Nanobody design against a sunflower SUMO-like domain

A phenylalanine, set between a tyrosine and a pair of methionines, marks one strand of the target, the putative rad60/SUMO-like domain of a ubiquitin-related protein from Helianthus annuus. Further along the chain lies a helix bearing both charged and hydrophobic side chains.

Target sequence: MDNKISESGDSIKVIVKDQHDVKMYFMMKKDVPVKKLLLDYCRRQRLVFREVNFLLNGSRFQPHLTPNELEMETGDEFEAMSPVLGGAGA

Starting nanobody (VHH): EVQLQASGGGLVQAGGSLRLSCAASGRISDDYVVAWFRQAPGKEREFVTAIELSDDRTSYTDSVKGRFTISRDNAKNTVYLEMNSLKPEDTAVYYCATSEVGYGLIALSSGDYDYWGQGTQVTVSS

A model of the two together, with the target as the first chain:
Amino acid sequence: MDNKISESGDSIKVIVKDQHDVKMYFMMKKDVPVKKLLLDYCRRQRLVFREVNFLLNGSRFQPHLTPNELEMETGDEFEAMSPVLGGAGA
Amino acid sequence: EVQLQASGGGLVQAGGSLRLSCAASGRISDDYVVAWFRQAPGKEREFVTAIELSDDRTSYTDSVKGRFTISRDNAKNTVYLEMNSLKPEDTAVYYCATSEVGYGLIALSSGDYDYWGQGTQVTVSS
């Protein structure tokens, strides 16, 4: 195969962490909506997406946007804030 | 249920080349990704490269870009890893794994992959 199918469209390494600082690492293409990452994270963690508050580097964001539109870089972190168990904002 | 088998490892000198194979026991769905991980002694398994089966999009960790090429052969249900310009730091047991992750999204943790092959040893001497 003479066609190199390598990282086209640029990819970044992103982190999704929970309230216990447990991190999952993903590589994602910069033209894919971040909601796809967050849905996959929720599936893997057995969470319901609409019940989780996500922050990107501590700030709110629109999940339908892509890393390009959000101007994300490798190392950016999503923080998954669980809404219920514990009851107290830690 | 899919079983994977990695092969093709060996001993090579720095600057050399190897081709690893990951053969699947059955057809892997197009919405799956096949990834190569490696584990050096005393280290955790680390992501090396992956190919998304829906459109052959590939991703590589920085340390192997330009030296390694992942590809596949649908007729044999096999994914390959061509390793060129090998360095001593590439010495590791290499594993292939697969999971339902696709469309430009690759999980980097070994714990996020559903099916694994047996490893194959790659040793690069200086």

All structures here were modelled, and the effect of each mutation was judged from a computed assessment of the interface, with nothing measured. Residues are numbered sequentially along each chain, without an antibody numbering scheme. Mutations always refer to the binder, and each candidate was built from and compared with the best sequence so far, called the working design. At the outset this was the starting nanobody, for which no reliable binding pose was predicted.

1. The first candidate carried L108G in CDR3, and its predicted effect was negative. Glycine removed a hydrophobic side chain and would have made the loop more flexible. Neither sequence had a dependable pose, so the decline could not be traced to a contact. The starting sequence remained the working design.

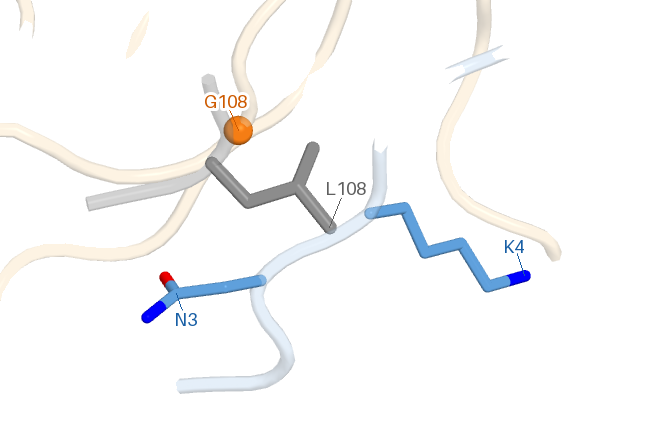
L108G near target Asn3 and Lys4, with the old binder laid onto the new pose, the old side chain in gray, the new one in orange and target residues in blue. These views use one predicted model apiece and draw its polar contacts as dashes; the discussion ignores those that don't recur across predictions.

2. L105P, also in CDR3, was disfavored by the calculation. Proline restricts the backbone, lacks an amide hydrogen and reaches less far than leucine. Any of these might have mattered, but the binder's placement stayed uncertain and offered no explanation. The mutation was dropped.

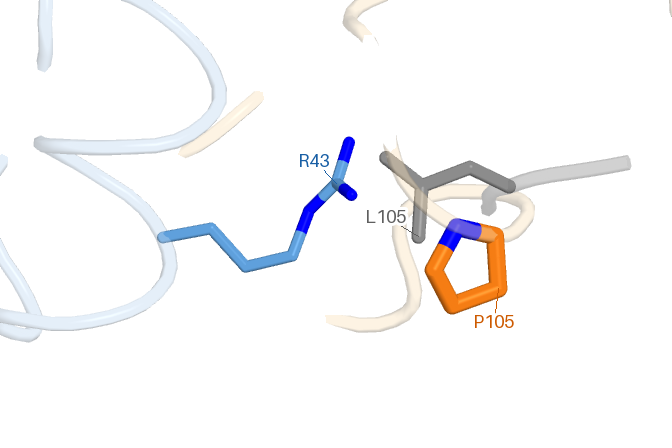
L105P near target Arg43, with the old binder laid onto the new pose.

3. For G104W, the predicted effect was negative. The largest side chain replaced the smallest residue in the middle of CDR3, adding aromatic surface at the expense of backbone freedom. No trustworthy pose emerged to show where the ring would sit, and Gly104 was retained.

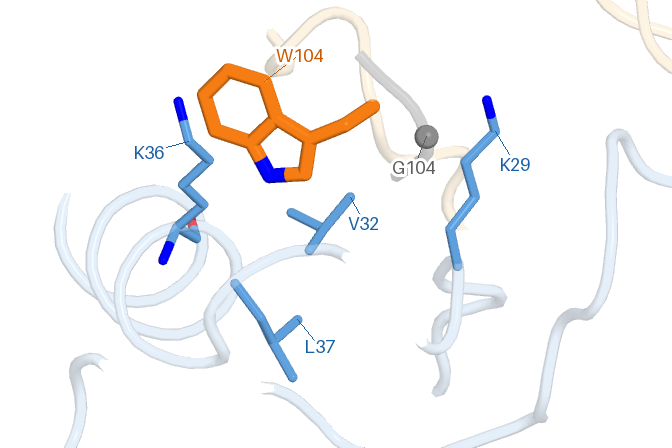
G104W with target Lys29, Val32, Lys36 and Leu37.

4. This candidate combined D56V in CDR2 with G104Y, L105Y and L108S in CDR3, and the calculation disfavored it. It removed a negative charge and both CDR3 leucines while adding tyrosine rings. With the complex still unresolved, no single mutation could be blamed, and none was kept.

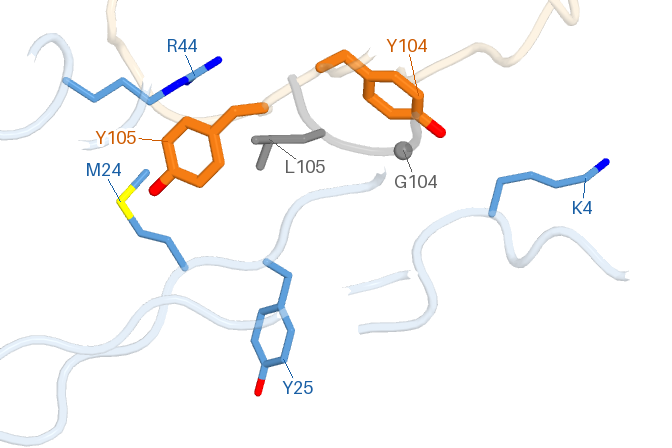
L105Y and G104Y with target Lys4, Met24, Tyr25 and Arg44, the old binder laid onto the new pose.

5. R57S in CDR2 had a positive predicted effect and became the working design. A credible pose appeared, in which binder Ser57 hydrogen-bonded to target Lys29 and nearby Asp55 formed a salt bridge with the same lysine. CDR3 lay along the target strand from Tyr25 to Met27. A plausible reading was that the long, positive arginine had been a poor neighbor for Lys29, whereas a small hydroxyl could accept a hydrogen bond from it.

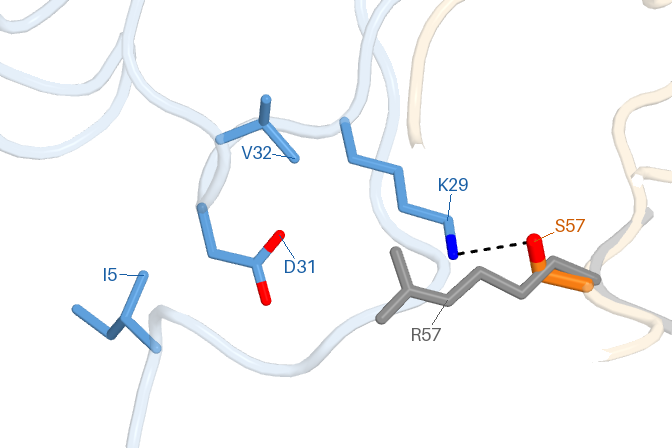
R57S with target Ile5, Lys29, Asp31 and Val32.

6. Together, D55G, Y103H, L108H and S109Y were strongly disfavored, and the pose was no longer reliable. Binder Leu108 had rested against target Lys13, Tyr25, Phe26 and Met27 while pairing its backbone with Tyr25, and the more polar histidine may have suited that surface poorly. The Asp55 salt bridge to target Lys29 was removed too. Binder Tyr103 had only grazed target Val32 and Lys36, and Ser109 had no stable partner. The individual costs could not be separated, and the set was discarded.

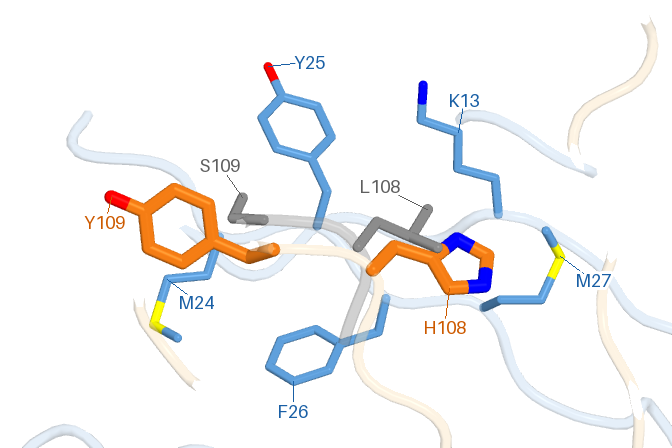
L108H and S109Y with target Lys13 and Met24 to Met27, the variant laid onto the earlier design's pose.

7. The predicted effect of D55K, S57G, I106R and L108Q was strongly negative. The model could no longer place the binder with confidence. In CDR2, a lysine replaced the acidic partner of target Lys29, and the serine hydroxyl disappeared. In CDR3, charged or polar side chains replaced Ile106, whose backbone had paired with target Met27, and Leu108. Charge repulsion and lost hydrophobic packing were both possible causes. The working design stood.

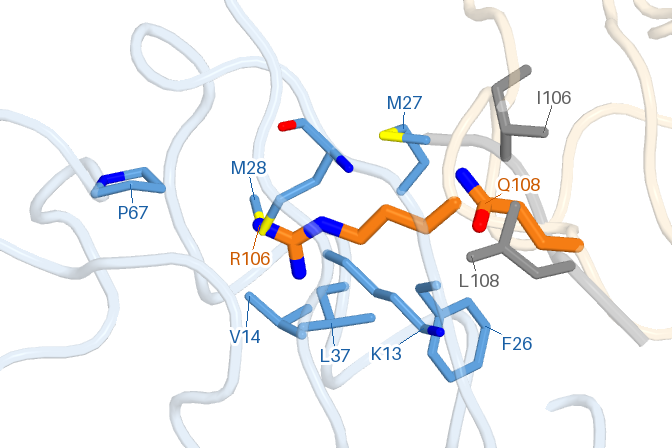
L108Q and I106R with target residues including Lys13, Phe26, Met27 and Met28, the variant laid onto the earlier design's pose.

8. A107P in CDR3 was strongly favored by the calculation and was carried forward. Like the alanine before it, binder Pro107 lay against target Phe26. Elsewhere, binder Ser99 gained a hydrogen bond to target Arg44, and Leu105 gave up its contact with Phe26. These shifts were modest for so large a gain. Proline may have stiffened the loop between Ile106 and Leu108, the residues pairing with the target strand, while offering a nonpolar ring to the aromatic side chain.

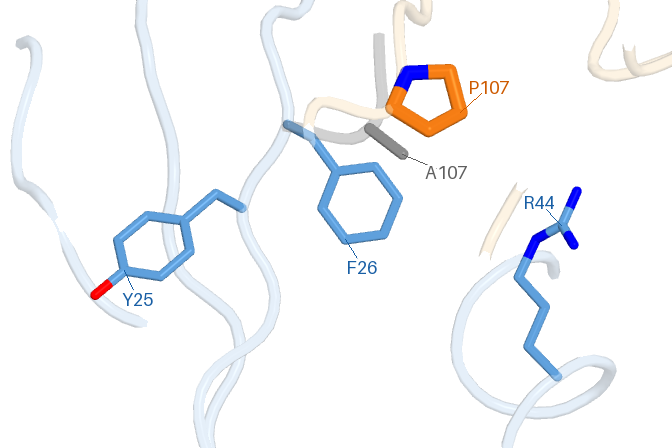
A107P with target Tyr25, Phe26 and Arg44.

9. With G102I in CDR3, the predicted effect was strongly negative. The glycine had scarcely reached target Lys36, whereas isoleucine pressed against Lys36 and Asp40 on the helix. Meanwhile, binder Asp55 lost its salt bridge to Lys29, Ser99 its hydrogen bond to Arg44, and Pro107 its packing on Phe26. The beta-branched side chain may have shifted the loop, gaining local contact at a cost to the wider interface. Gly102 stayed.

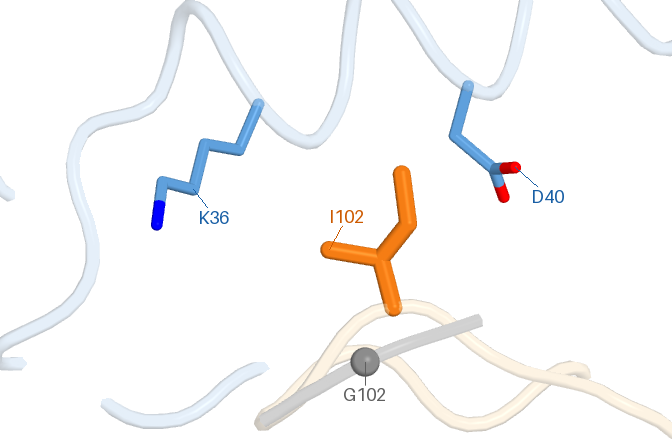
G102I with target Lys36 and Asp40.

10. The calculation disfavored a candidate containing S99N, L105F, P107R and D112S. Binder Phe105 kept the leucine's contacts with target Met28, Leu37 and Asp40, trading Lys36 for Phe26. Arg107 still lay on Phe26 and formed a salt bridge with target Asp40, but brought its positive charge close to Arg43 and Arg44. Asn99 and Ser112 made only glancing contact with Arg44, where their predecessors had hydrogen-bonded. Repulsion and the loss of proline's rigidity may have outweighed the new salt bridge, although neither was tested alone. The set was not adopted.

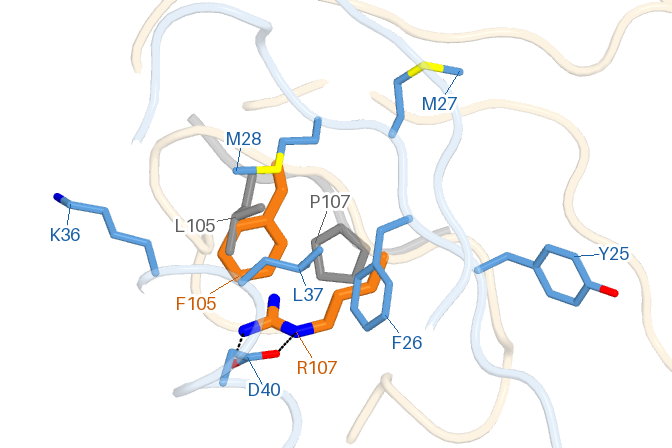
L105F and P107R with target Tyr25 to Met28, Lys36, Leu37 and Asp40.

11. S99E had an essentially neutral predicted effect. In place of the serine's hydrogen bond, binder Glu99 packed against target Arg44 and formed a salt bridge with it, while binder Asp112 lost its packing on that arginine. The mutation appeared to redistribute contacts around Arg44 without a net benefit, so the working design kept Ser99.

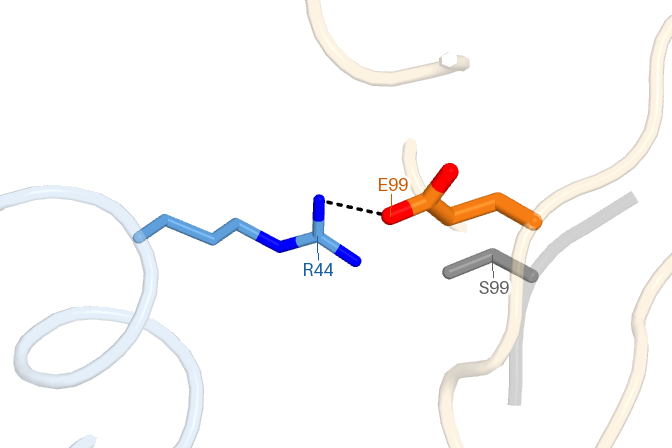
S99E with target Arg44.

12. E52Y in CDR2, combined with L108Y, D112S and D114W in CDR3, was heavily disfavored. Binder Tyr108 reproduced the leucine's contacts, and Tyr52 lost only a marginal touch on target Lys29. Ser112 kept the backbone hydrogen bond to target Arg44 but not the packing, while Trp114 exchanged a salt bridge with Arg44 for packing on Arg43 and Arg44. Binder Tyr103 and Ile106 gained packing on Lys36 and Met27, respectively, yet Gly104 lost its backbone pairing with Lys29. That loss and the removal of acidic residues facing a basic surface may have contributed. None of the mutations was kept.

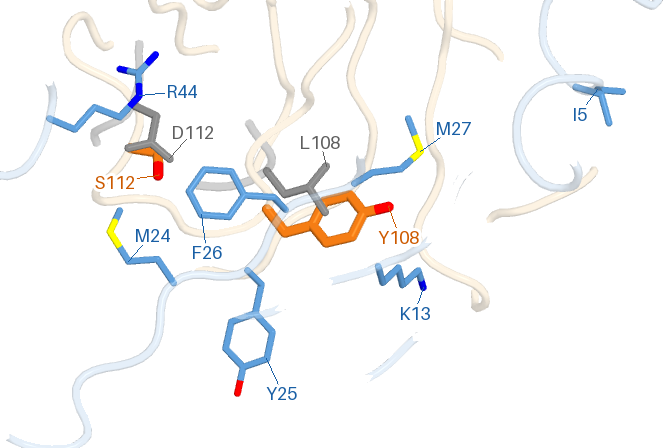
L108Y and D112S with target residues including Lys13, Tyr25, Phe26, Met27 and Arg44.

13. For S57K, G104R, L105D and D112G, the predicted effect was strongly negative, and no convincing pose remained. Positive side chains replaced binder Ser57 and Gly104, both of which had hydrogen-bonded to target Lys29. Aspartate replaced Leu105, which had nestled among target Met28, Lys36, Leu37 and Asp40, and would have put a charge on a partly hydrophobic patch beside another acid. Asp112 also lost the side chain near Arg44. Several of these changes could have been damaging, and all were set aside.

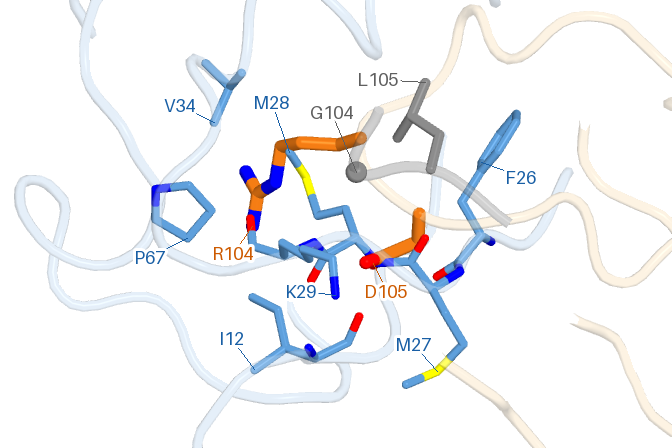
L105D and G104R with target residues including Phe26, Met27, Met28 and Lys29, the variant laid onto the earlier design's pose.

14. The single mutation D114H was strongly disfavored by the calculation. Binder Asp114, at the end of CDR3, had formed a salt bridge with target Arg44, while histidine found no lasting partner. This suggested that the negative charge was useful in this version of the loop, though no other contact changed to account for the size of the decline. The aspartate was retained.

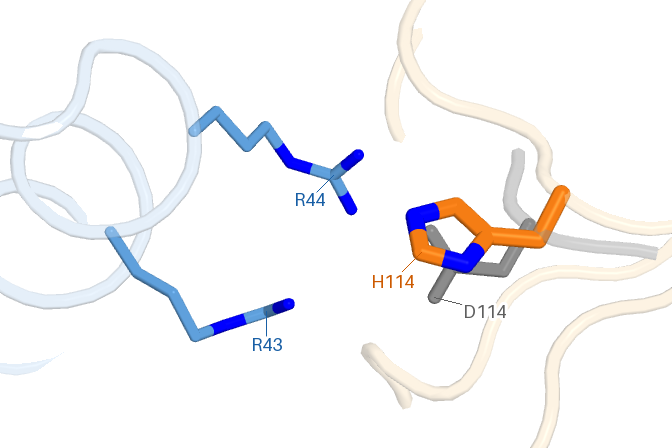
D114H with target Arg43 and Arg44.

15. The calculation favored D56G, S99T, Y103P and D112S together, and this candidate became the working design. Binder Pro103 made a backbone hydrogen bond to target Lys36, where the tyrosine had leaned on Lys29 and Val32. Thr99 and Ser112 preserved their predecessors' interactions with target Arg44, and position 56 remained without a steady contact. Binder Asp114 now only brushed Arg44. Another proline may have helped to shape CDR3, but the gain belonged to the set as a whole.

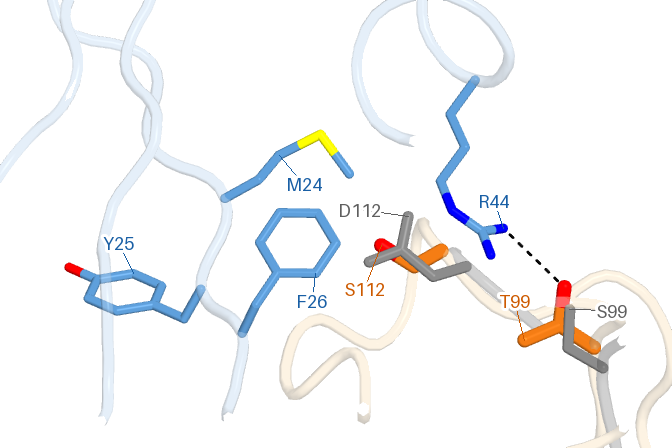
D112S and S99T with target Met24, Tyr25, Phe26 and Arg44.

16. T99E, G102Y, S112W and D114W left the prediction about the same. Binder Trp112 spread across target Met24, Phe26, Asp40, Tyr41 and Arg44, keeping its backbone bond to Arg44. Tyr102 packed on Val32 and Lys36 and made a backbone hydrogen bond to Asp40, while binder Ser109 and Gly111 gained contacts with Met24 and Arg44, respectively. Against this, Glu99 hardly reached Arg44, Trp114 had no stable contact, and binder Glu100 and Pro103 lost backbone bonds to Arg43 and Lys36. Gains and losses seemed to cancel, and the working design was unchanged.

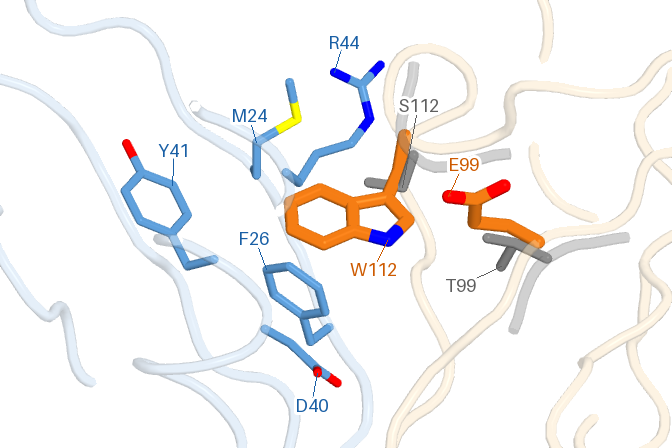
S112W and T99E with target Met24, Phe26, Asp40, Tyr41 and Arg44.

17. D55F in CDR2 was neither favored nor disfavored. The phenylalanine gave up the salt bridge to target Lys29 and instead packed against that lysine and Val32. Hydrogen bonds from binder Ser57, Thr99 and Pro103 to Lys29, Arg44 and Lys36, respectively, were also lost. Nonpolar packing apparently compensated, suggesting that the salt bridge was replaceable. With no advantage predicted, Asp55 was kept.

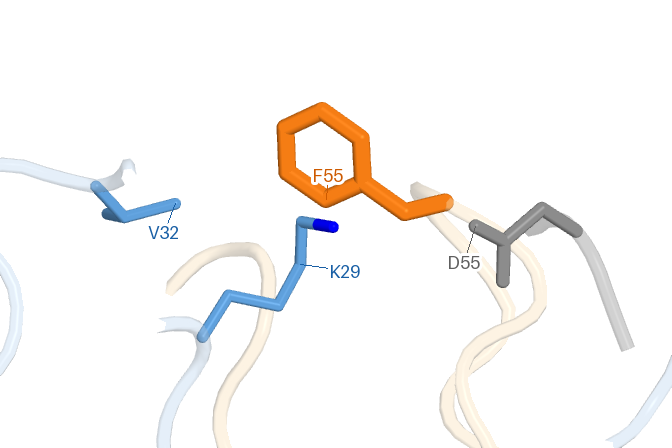
D55F with target Lys29 and Val32.

The best design overall was candidate 15, which carried D56G, R57S, S99T, Y103P, A107P and D112S. It was predicted to be far better than the starting nanobody and had a confidently modelled interface.

Final sequence: EVQLQASGGGLVQAGGSLRLSCAASGRISDDYVVAWFRQAPGKEREFVTAIELSDGSTSYTDSVKGRFTISRDNAKNTVYLEMNSLKPEDTAVYYCATTEVGPGLIPLSSGSYDYWGQGTQVTVSS

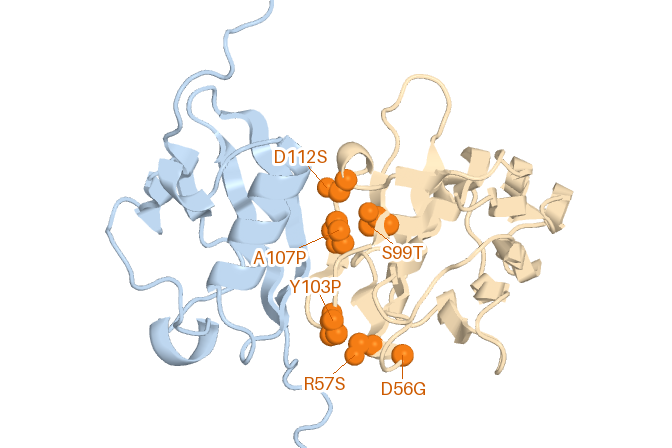
The final complex, with the target in pale blue, the binder in pale orange and side chains that differ from the start as orange spheres.

The predictions favored a CDR3 that ran along the target strand, with the backbones of binder Gly104, Ile106 and Leu108 pairing with target Lys29, Met27 and Tyr25, and Ser109 also bonding to the Tyr25 backbone. Proline at binder position 107, against target Phe26, gave the largest gain. On either side, Leu105 covered target Met28 and Leu37, and Leu108 lay over Lys13 and Tyr25 to Met27. Every candidate that replaced either leucine fared worse, though most carried other mutations.

Around this core, the calculations favored small polar partners for the target's basic residues. Serine clearly beat arginine at binder position 57 beside Lys29, while position 55 accepted aspartate or phenylalanine. Target Lys36, Arg43 and Arg44 were met largely by the backbone of binder Pro103, Glu100 and Ser112, with a hydroxyl residue at 99. Aspartate was the safest choice at 114, although its importance seemed to depend on the rest of the loop.

The predictions argued against positive charge near target Lys29 or the arginine pair, polar replacements for the leucines, and histidine at binder position 114. Isoleucine at 102 was also disfavored, although tyrosine there was tolerated alongside other mutations. Added bulk brought no predicted benefit, even where it enlarged the contact surface.